The surface covered by this minibinder ran across the strands of its target, over a glycine-rich loop and onto the neighboring helices. The target was a dihydrofolate reductase family protein from Actinomycetes, possibly a single domain of it, and the binder had 94 residues. Every structure and binding effect described here, however believable, was computed rather than measured.

The target sequence: MAAWINARYPETLPTHIRKLVGLDGVPNQVFDTLVMGRGTYEPALDVPATSPYSHLRQYVVSSTLTIDDPTVRVETGDPVELVRRLKAEDTGLDIYLCGGGKPAASLLPEIDEIILKSYPVVAGAGIPMFSRRFQPTLFTPARRESFDNGAQVTWLTRG

The starting binder: MRRRRISIEALEGLDNVFEPYDEYAEELERELDEFFREDLEEEEDPEKRIEIILDAIDVKSFIIYGANPTAEQRKRLYEEMRELDRELEELRRR

In silico complex, binder last:
């Protein structure tokens, strides 16, 4: 599964992981911009890396984080307004929302596509992908890929 | 003119969007580790072994950057990823 996804979206890997899996220097295919929360940015400091997706335009949504790397933009305002502004740009490529946390939950109305990866493991219990008030949201399964080990990728789109 | 789209990746069962990576998520991680290890023990084709290791790396990367692990959990996950990297390097040598 991962080899197939990495060939299609090499830009969704952090820079350090791209080098590890042999995709360093591969051009962006689908996305040119990353929006992330603090919980996605901070782990990169352990590598250490202050620009974990240096091949993308990088936005960290946080009201408290200070970043001294000019390749990374901190957005202290409403993440919905950031995303609407980015969608209005004419760059020819799309926006990747990386990581979970509060920004992902508030951004659900703005999400056009969910790339859902599944392994054949049943937990029986767990925490919801989006913790919001109860409001069922319908997506359409636009594409499905299955792999010999029982893994699957499903693209869920709006409408 | 096409409006830009926004996409998010999710890993079913391991995506703890709002809370620290908890004991249930760690237990599911161990089940996946065992799933990959069992596949590796029975697989002799080097290219297929590489695919299994890449799947294991993908899961570790997703947890680190997407599942809000604690600092101690991240240290463990990076150590495990370095072990997977060493196995990957061995398989790619001639």
């Amino acid at each position: 599964m991962a080899a197939w996804i990495n060939a299609r979206y090499p830009e969704t890997l952090p820079t350090h992981i791209r080098k590890l899996v042999g995709l360093d220097g591969v051009p962006n295919q689908v996305f040119d911009t990353l929006v992330m929360g603090r919980g996605t940015y901070e782990p990169a400091l352990d590598v250490p890396a202050t620009s974990p997706y240096s091949h993308l335009r990088q936005y960290v949504v946080s009201s408290t984080l200070t970043i001294d790397d000019p390749t990374v933009r901190v957005e202290t305002g409403d993440p919905v307004e950031l995303v609407r502004r980015l969608k209005a740009e004419d760059t020819g490529l799309d926006i990747y929302l990386c990581g979970g946390g509060k920004p992902a939950a508030s951004l659900l109305p703005e999400i056009d596509e969910i790339i859902l990866k599944s392994y054949p493991v049943v937990a029986g219990a767990g925490i919801p992908m989006f913790s919001r008030r109860f409001q069922p949201t319908l997506f359409t399964p636009a594409r499905r890929e299955s792999f010999d080990n029982g893994a699957q990728v499903t693209w869920l789109t709006r409408g | 003119m096409r409006r830009r789209r926004i996409s998010i990746e999710a890993l079913e069962g391991l995506d703890n969007v709002f809370e620290p990576y908890d004991e249930y998520a760690e237990e599911l991680e161990r089940e996946l580790d065992e799933f990959f290890r069992e596949d590796l023990e029975e697989e002799e084709d080097p290219e297929k072994r590489i695919e299994i290791i890449l799947d294991a790396i993908d899961v570790k990367s997703f947890i680190i950057y997407g599942a809000n692990p604690t600092a101690e959990q991240r240290k463990r996950l990076y150590e495990e990823m370095r072990e997977l990297d060493r196995e990957l390097e061995e398989l790619r040598r001639r």

In the starting model, binder residues 5 to 11 formed a strand that paired with the target strands carrying Ile95 and Ile115. Just ahead of it, binder Arg4 made salt bridges with target Asp32 and Glu89. A binder loop then passed target Gly100 and Met129, and the binder's helices lay against target Tyr119, Leu20 and Pro43. All mutations were in the binder, each variant being built on the current lead and compared with it.

Asp15Ser/Val17Pro was predicted to bind better than the start. Ser15 only brushed target Met129, where the aspartate had packed, while Pro17 stayed against target Gly100 and added a backbone hydrogen bond with Gly101. Proline restricts the backbone and may have steadied this loop, although the two mutations were not separated. Both were carried forward.

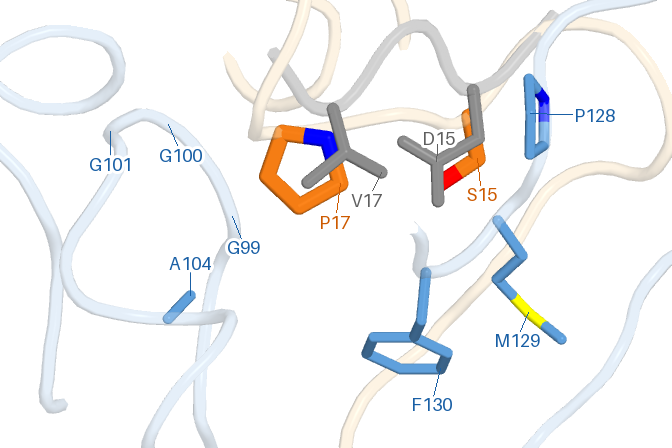
Val17Pro and Asp15Ser near target Gly100, Gly101 and Met129, with old side chains gray, new ones orange and target residues blue. Dashes in these pictures mark polar contacts in a single prediction; the description keeps to bonds found in a majority of the models.

With Ile6Glu/Glu12Ile, predicted binding was greatly reduced. The model could no longer place the binder with confidence. Ile6 had sat among target Val83, Ile95, Leu97 and Ile111, a greasy site where a charge would be costly, and Glu12 had hydrogen-bonded to target Ser118, which an isoleucine side chain cannot do. Either change could have been responsible.

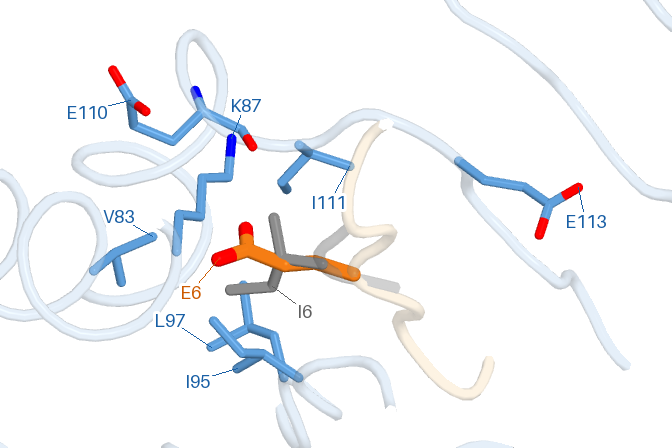
Ile6Glu among target Val83, Ile95, Leu97 and Ile111.

Glu12Met/Ser15Asp/Pro17Val/Glu19Met ranked far worse. Met12 gave up the hydrogen bond to target Ser118 and packed against Leu116. The restored Val17 lay on target Met129, without the proline's bond to Gly101, while Asp15 reached the backbone of target Ala123 and Gly124, and Met19 met Ile127. The loop had apparently shifted, and its new contacts did not seem to compensate.

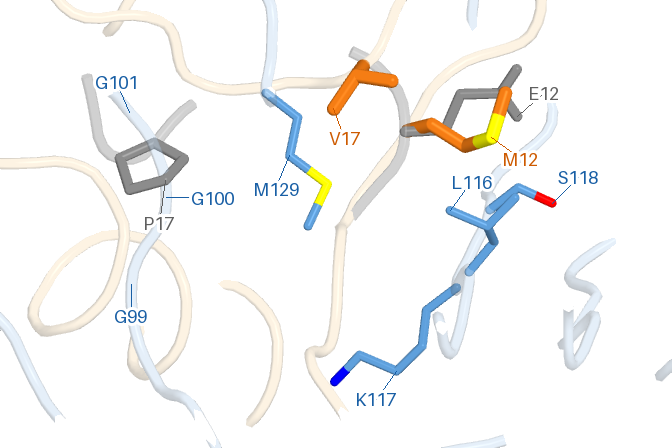
Glu12Met and Pro17Val with target Gly101, Leu116, Ser118 and Met129.

The modelled interface deteriorated with Ile6Val/Glu12Met/Asn16Pro/Phe18Gly. Val6 kept the strand pairing but fell short of target Val83 and Leu97, and Met12 again lacked the bond to target Ser118. Pro16 lost the asparagine's hydrogen bond to the backbone of target Pro128, and Gly18 gave up the ring's packing on target Ala105 and Phe130. The blame could not be assigned to any one mutation.

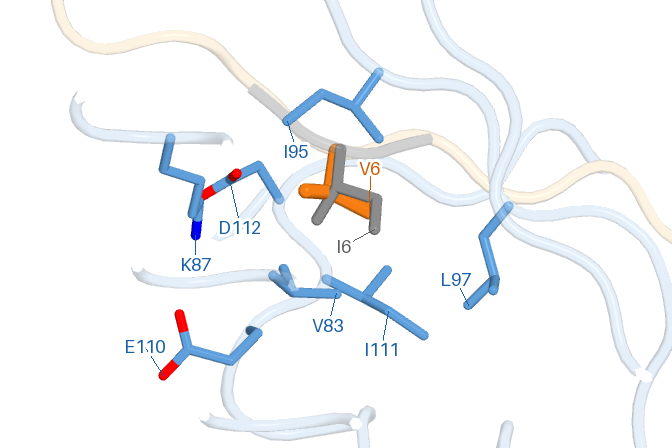
Ile6Val beside target Val83, Ile95, Leu97 and Ile111.

Arg5Trp/Ser15Phe was predicted to bind much more weakly. Arg5 had made backbone hydrogen bonds with target Asp94 and Ile95, but Trp5 hardly reached the target, and Phe15 only grazed target Ile127. Binder Arg2 and Arg4 also lost their salt bridges to target Asp94 and Asp32. A bulky ring in this acidic neighborhood may have loosened the start of the strand.

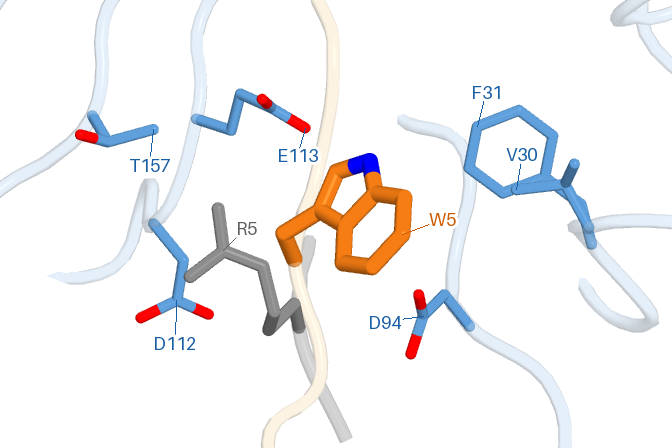
Arg5Trp near target Asp94, Asp112 and Glu113.

Leu32Tyr, in the binder's first helix, ranked worse. The tyrosine touched target Tyr119 and Val121 just as the leucine had, but binder Leu28 came away from Val121, Phe35 from target Asn149, and Glu12 lost its bond to target Ser118. The larger ring probably displaced its neighbors.

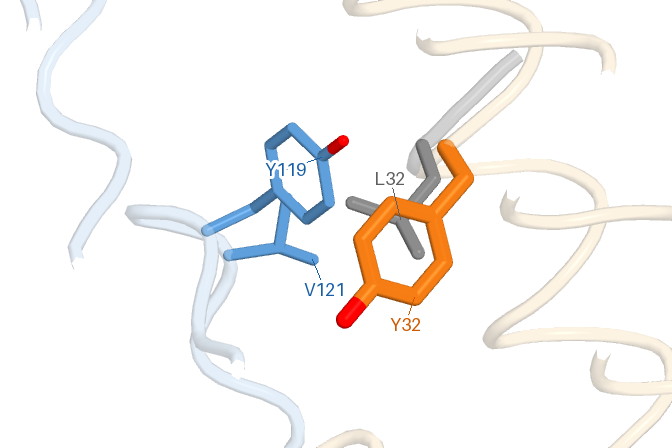
Leu32Tyr against target Tyr119 and Val121.

With Gly66Gln, in the second helix, the modelled interface improved. The glycine had scarcely touched target Gly100, whereas glutamine packed on target Cys98 and hydrogen-bonded to Tyr96 and the backbone of Gly99. A long, neutral amide seemed well suited to a gap lined with polar groups. Elsewhere, binder Glu19 gained a salt bridge with target Arg132. This variant became the current lead.

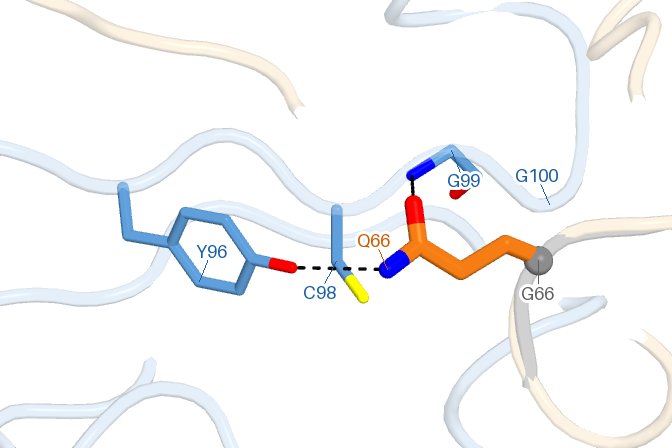
Gly66Gln with target Tyr96, Cys98 and Gly99.

Asn16Pro, this time on its own, was predicted to bind worse. The asparagine had rested on target Ile127 and Pro128 and donated a hydrogen bond to the latter's backbone. Proline, which has no such donor, lay against target Gly100 instead, and the Glu19 salt bridge disappeared. That suggested the asparagine helped hold the loop in place.

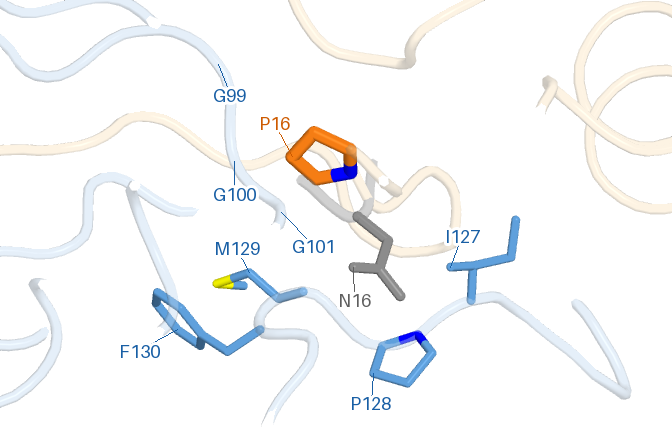
Asn16Pro near target Gly100, Ile127 and Pro128.

For Asn16Tyr/Leu88Ile, predicted binding was sharply reduced. Tyr16 packed on target Met129 and likewise lacked the bond to Pro128. At binder position 88, a faint contact with target Leu20 vanished. The loss of the small amide at position 16 was the likelier cause, though this pair could not establish it.

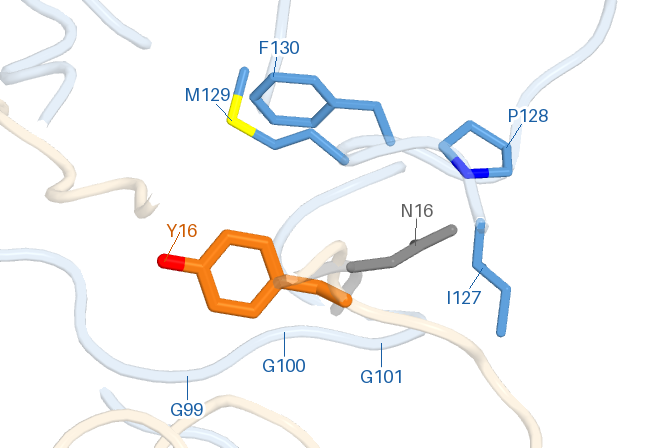
Asn16Tyr near target Ile127, Pro128 and Met129.

Arg3Glu left predicted binding essentially unchanged. The glutamate packed on target Lys87, which the arginine had only skimmed, but formed no salt bridge with it. This loop position seemed to tolerate either charge, and the current lead stayed as it was.

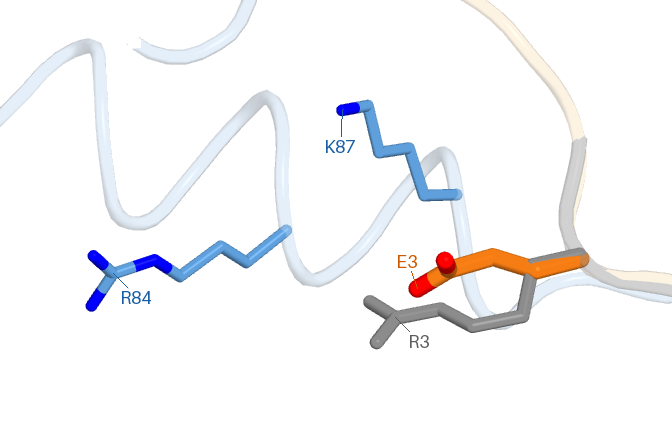
Arg3Glu beside target Arg84 and Lys87.

Glu19Asp/Leu88Val was predicted to bind more weakly. The shorter Asp19 kept the salt bridge to target Arg132 but no longer packed against it, and Val88 lost the light touch on target Leu20. These small differences did not clearly explain the result.

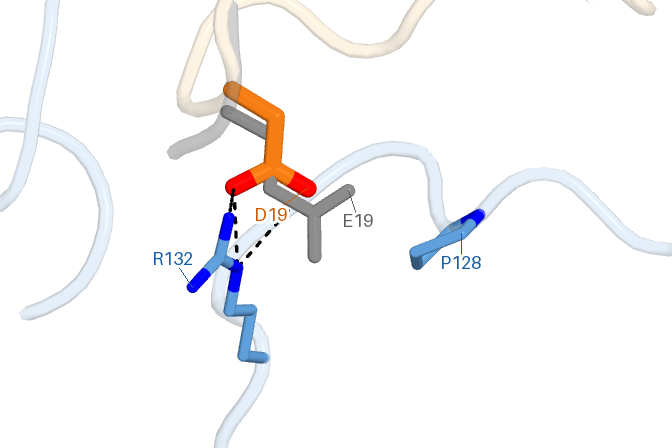
Glu19Asp with target Pro128 and Arg132.

Arg5Lys/Ser15Met/Phe18Tyr/Phe35Trp ranked worse. Lys5 kept its backbone bonds but lost the salt bridge that Arg5 made with target Glu113 in the current lead. Met15 stayed at the margin of target Met129. Tyr18 added hydrogen bonds to the backbone of target Ala104 and Ala105, and Trp35 added packing on target Tyr119. Those additions perhaps failed to offset the lost charge pairing.

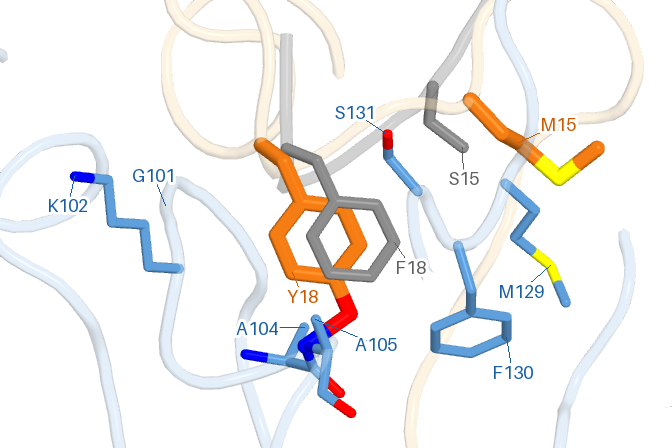
Phe18Tyr and Ser15Met near target Ala104, Ala105, Met129 and Phe130.

The modelled interface deteriorated with Gly13Pro. The glycine had made no lasting contact, and proline gained one with target Val121. However, binder Leu28 left Val121, Ala10 left target Met129, and Glu19 parted from target Arg132. The turn out of the strand probably needed glycine's flexibility, or the room it left.

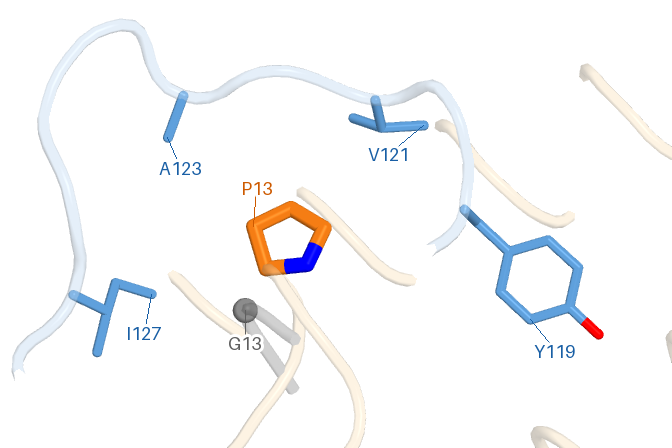
Gly13Pro near target Tyr119 and Val121.

Tyr65Gly was predicted to bind worse. In the binder's second helix, the tyrosine had nestled among target Pro14, His16, Thr40, Pro43 and Ala44 and hydrogen-bonded to His16. Glycine retained only the backbone bond to Thr40. Emptying that site most likely explained the decline, and glycine may also have weakened the helix.

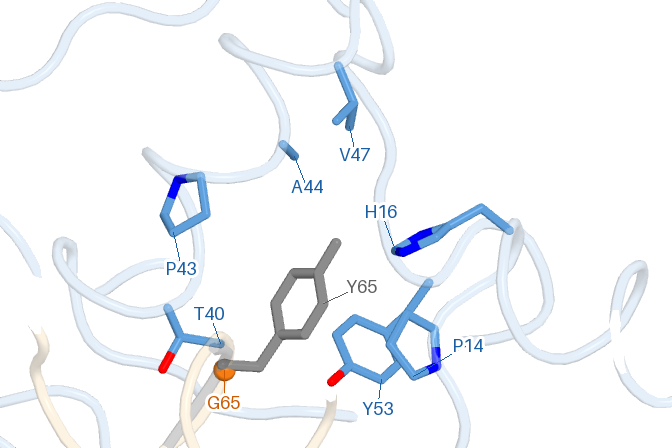
Tyr65Gly among target Pro14, His16, Thr40, Pro43 and Ala44.

With Ser7Arg/Ile8Tyr/Ser15Ala/Glu51Ile, predicted binding was reduced. Arg7 gained salt bridges with target Asp94 and Glu113, but Tyr8 lost the isoleucine's packing on target Ile114 and Phe130. Binder positions 15 and 51 had little contact before or after. A large polar ring may have fitted poorly on the strand's hydrophobic face, though its effect was not isolated.

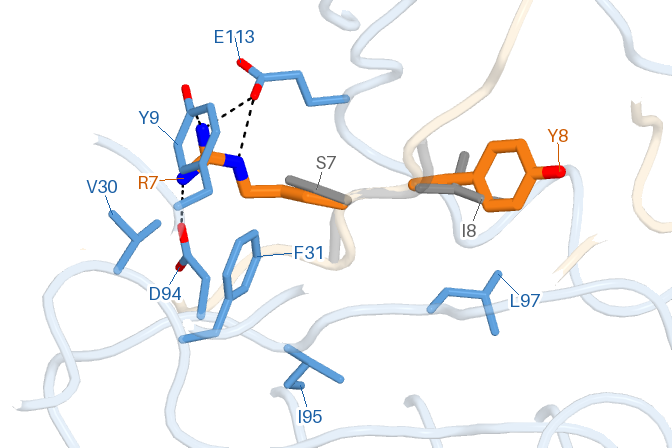
Ser7Arg and Ile8Tyr near target Asp94, Leu97 and Glu113.

Arg4Gln/Leu32Gln/Met81Tyr/Leu88Ile ranked far worse. No reliable binding arrangement emerged, so only the old contacts could be read. Glutamine could not have replaced the salt bridges from Arg4 to target Asp32 and Glu89, and it put a polar group where Leu32 had covered target Tyr119 and Val121. Met81 had packed on target Ile17, while Leu88 was peripheral. The individual costs remained unknown.

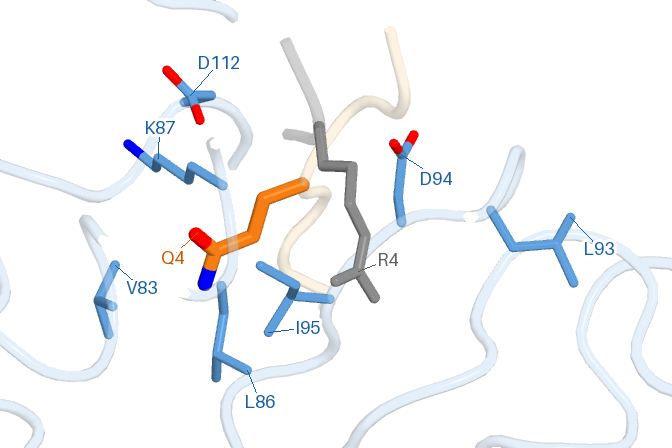
Arg4Gln near target Leu86, Lys87 and Leu93, with the variant laid onto the earlier design's pose.

Glu80Ile, in the third helix, ranked about the same and was not kept. Neither side chain held a contact with the target. The salt bridge from binder Glu19 to target Arg132 disappeared here too, which suggested that its loss alone did not explain the earlier declines.

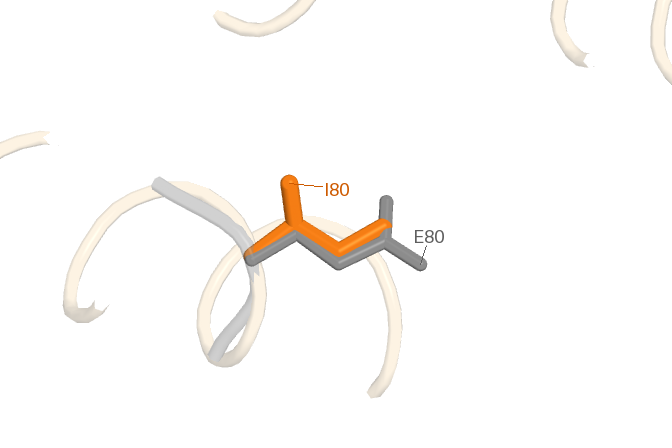
Glu80Ile, with no target residue close enough to be drawn.

Ile6Val/Phe18Gly/Val59Leu/Tyr78Phe was predicted to bind more tightly. Val6 lost target Val83 but kept the rest of its pocket. Gly18 exchanged the ring's packing for a backbone hydrogen bond with target Gly101, and binder Asn16 now hydrogen-bonded to target Ser131. Leu59 left target Tyr119, while Phe78 stayed on target Asp46 and Val47 without the tyrosine's bond to Pro43. A better-seated loop was a plausible explanation, since Val6 and Gly18 had fared poorly when Pro16 and Met12 accompanied them, but no mutation could be credited alone. All four were kept.

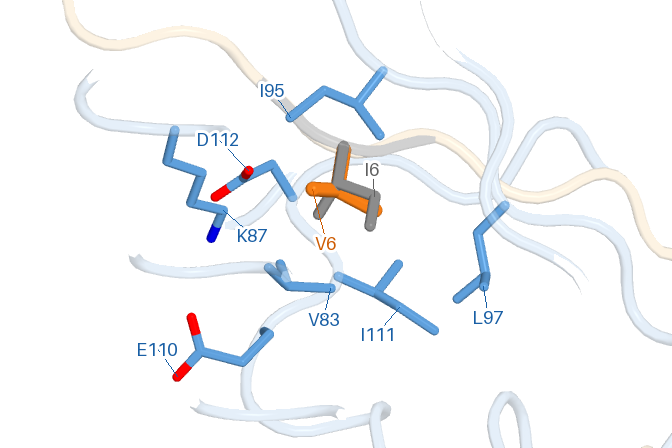
Ile6Val with target Lys87, Ile95, Leu97 and Ile111.

That variant was the best overall. Carrying Ile6Val/Asp15Ser/Val17Pro/Phe18Gly/Val59Leu/Gly66Gln/Tyr78Phe, it ranked far better than the start and had a confidently modelled interface.

Its sequence: MRRRRVSIEALEGLSNPGEPYDEYAEELERELDEFFREDLEEEEDPEKRIEIILDAIDLKSFIIYQANPTAEQRKRLFEEMRELDRELEELRRR

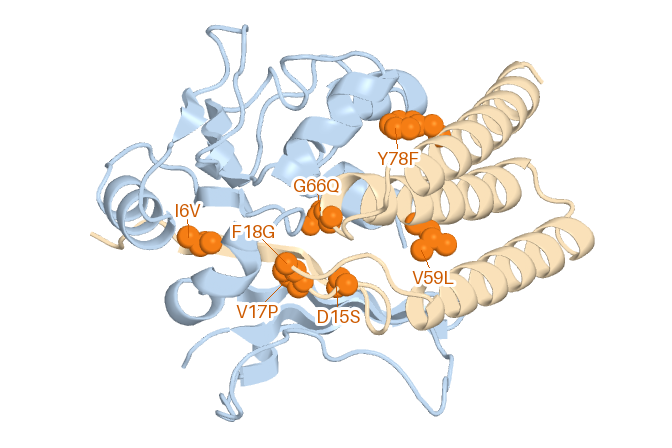
The whole final complex, target pale blue and binder pale orange, with side chains that differ from the start as orange spheres.

The predictions favored a binder whose strand paired with the target's, with valine or isoleucine at position 6 and isoleucine at 8 facing target Leu97 and Ile111. Arginines at binder positions 4 and 5 met the target's acidic residues, and Glu12 bonded to target Ser118, although these strand and flanking positions were only tested in combination. In the binder's loop, the predictions favored Gly13 and Asn16, with Ser15, Pro17 and Gly18 supported as parts of combinations. On its helices, the clearest preferences were Leu32 against target Tyr119, the ring of Tyr65 beside target His16 and Pro43, and the amide of Gln66 reaching target Tyr96 and Gly99.

The models argued against proline at binder positions 13 or 16, tyrosine at 32 and glycine at 65, and less directly against a charge at 6 or bulky rings at 5, 8 and 16. The substitutions at positions 3 and 80 made little difference. What this target appeared to want was an undisturbed strand pairing, snug hydrophobic packing, and polar side chains placed where they could reach a partner.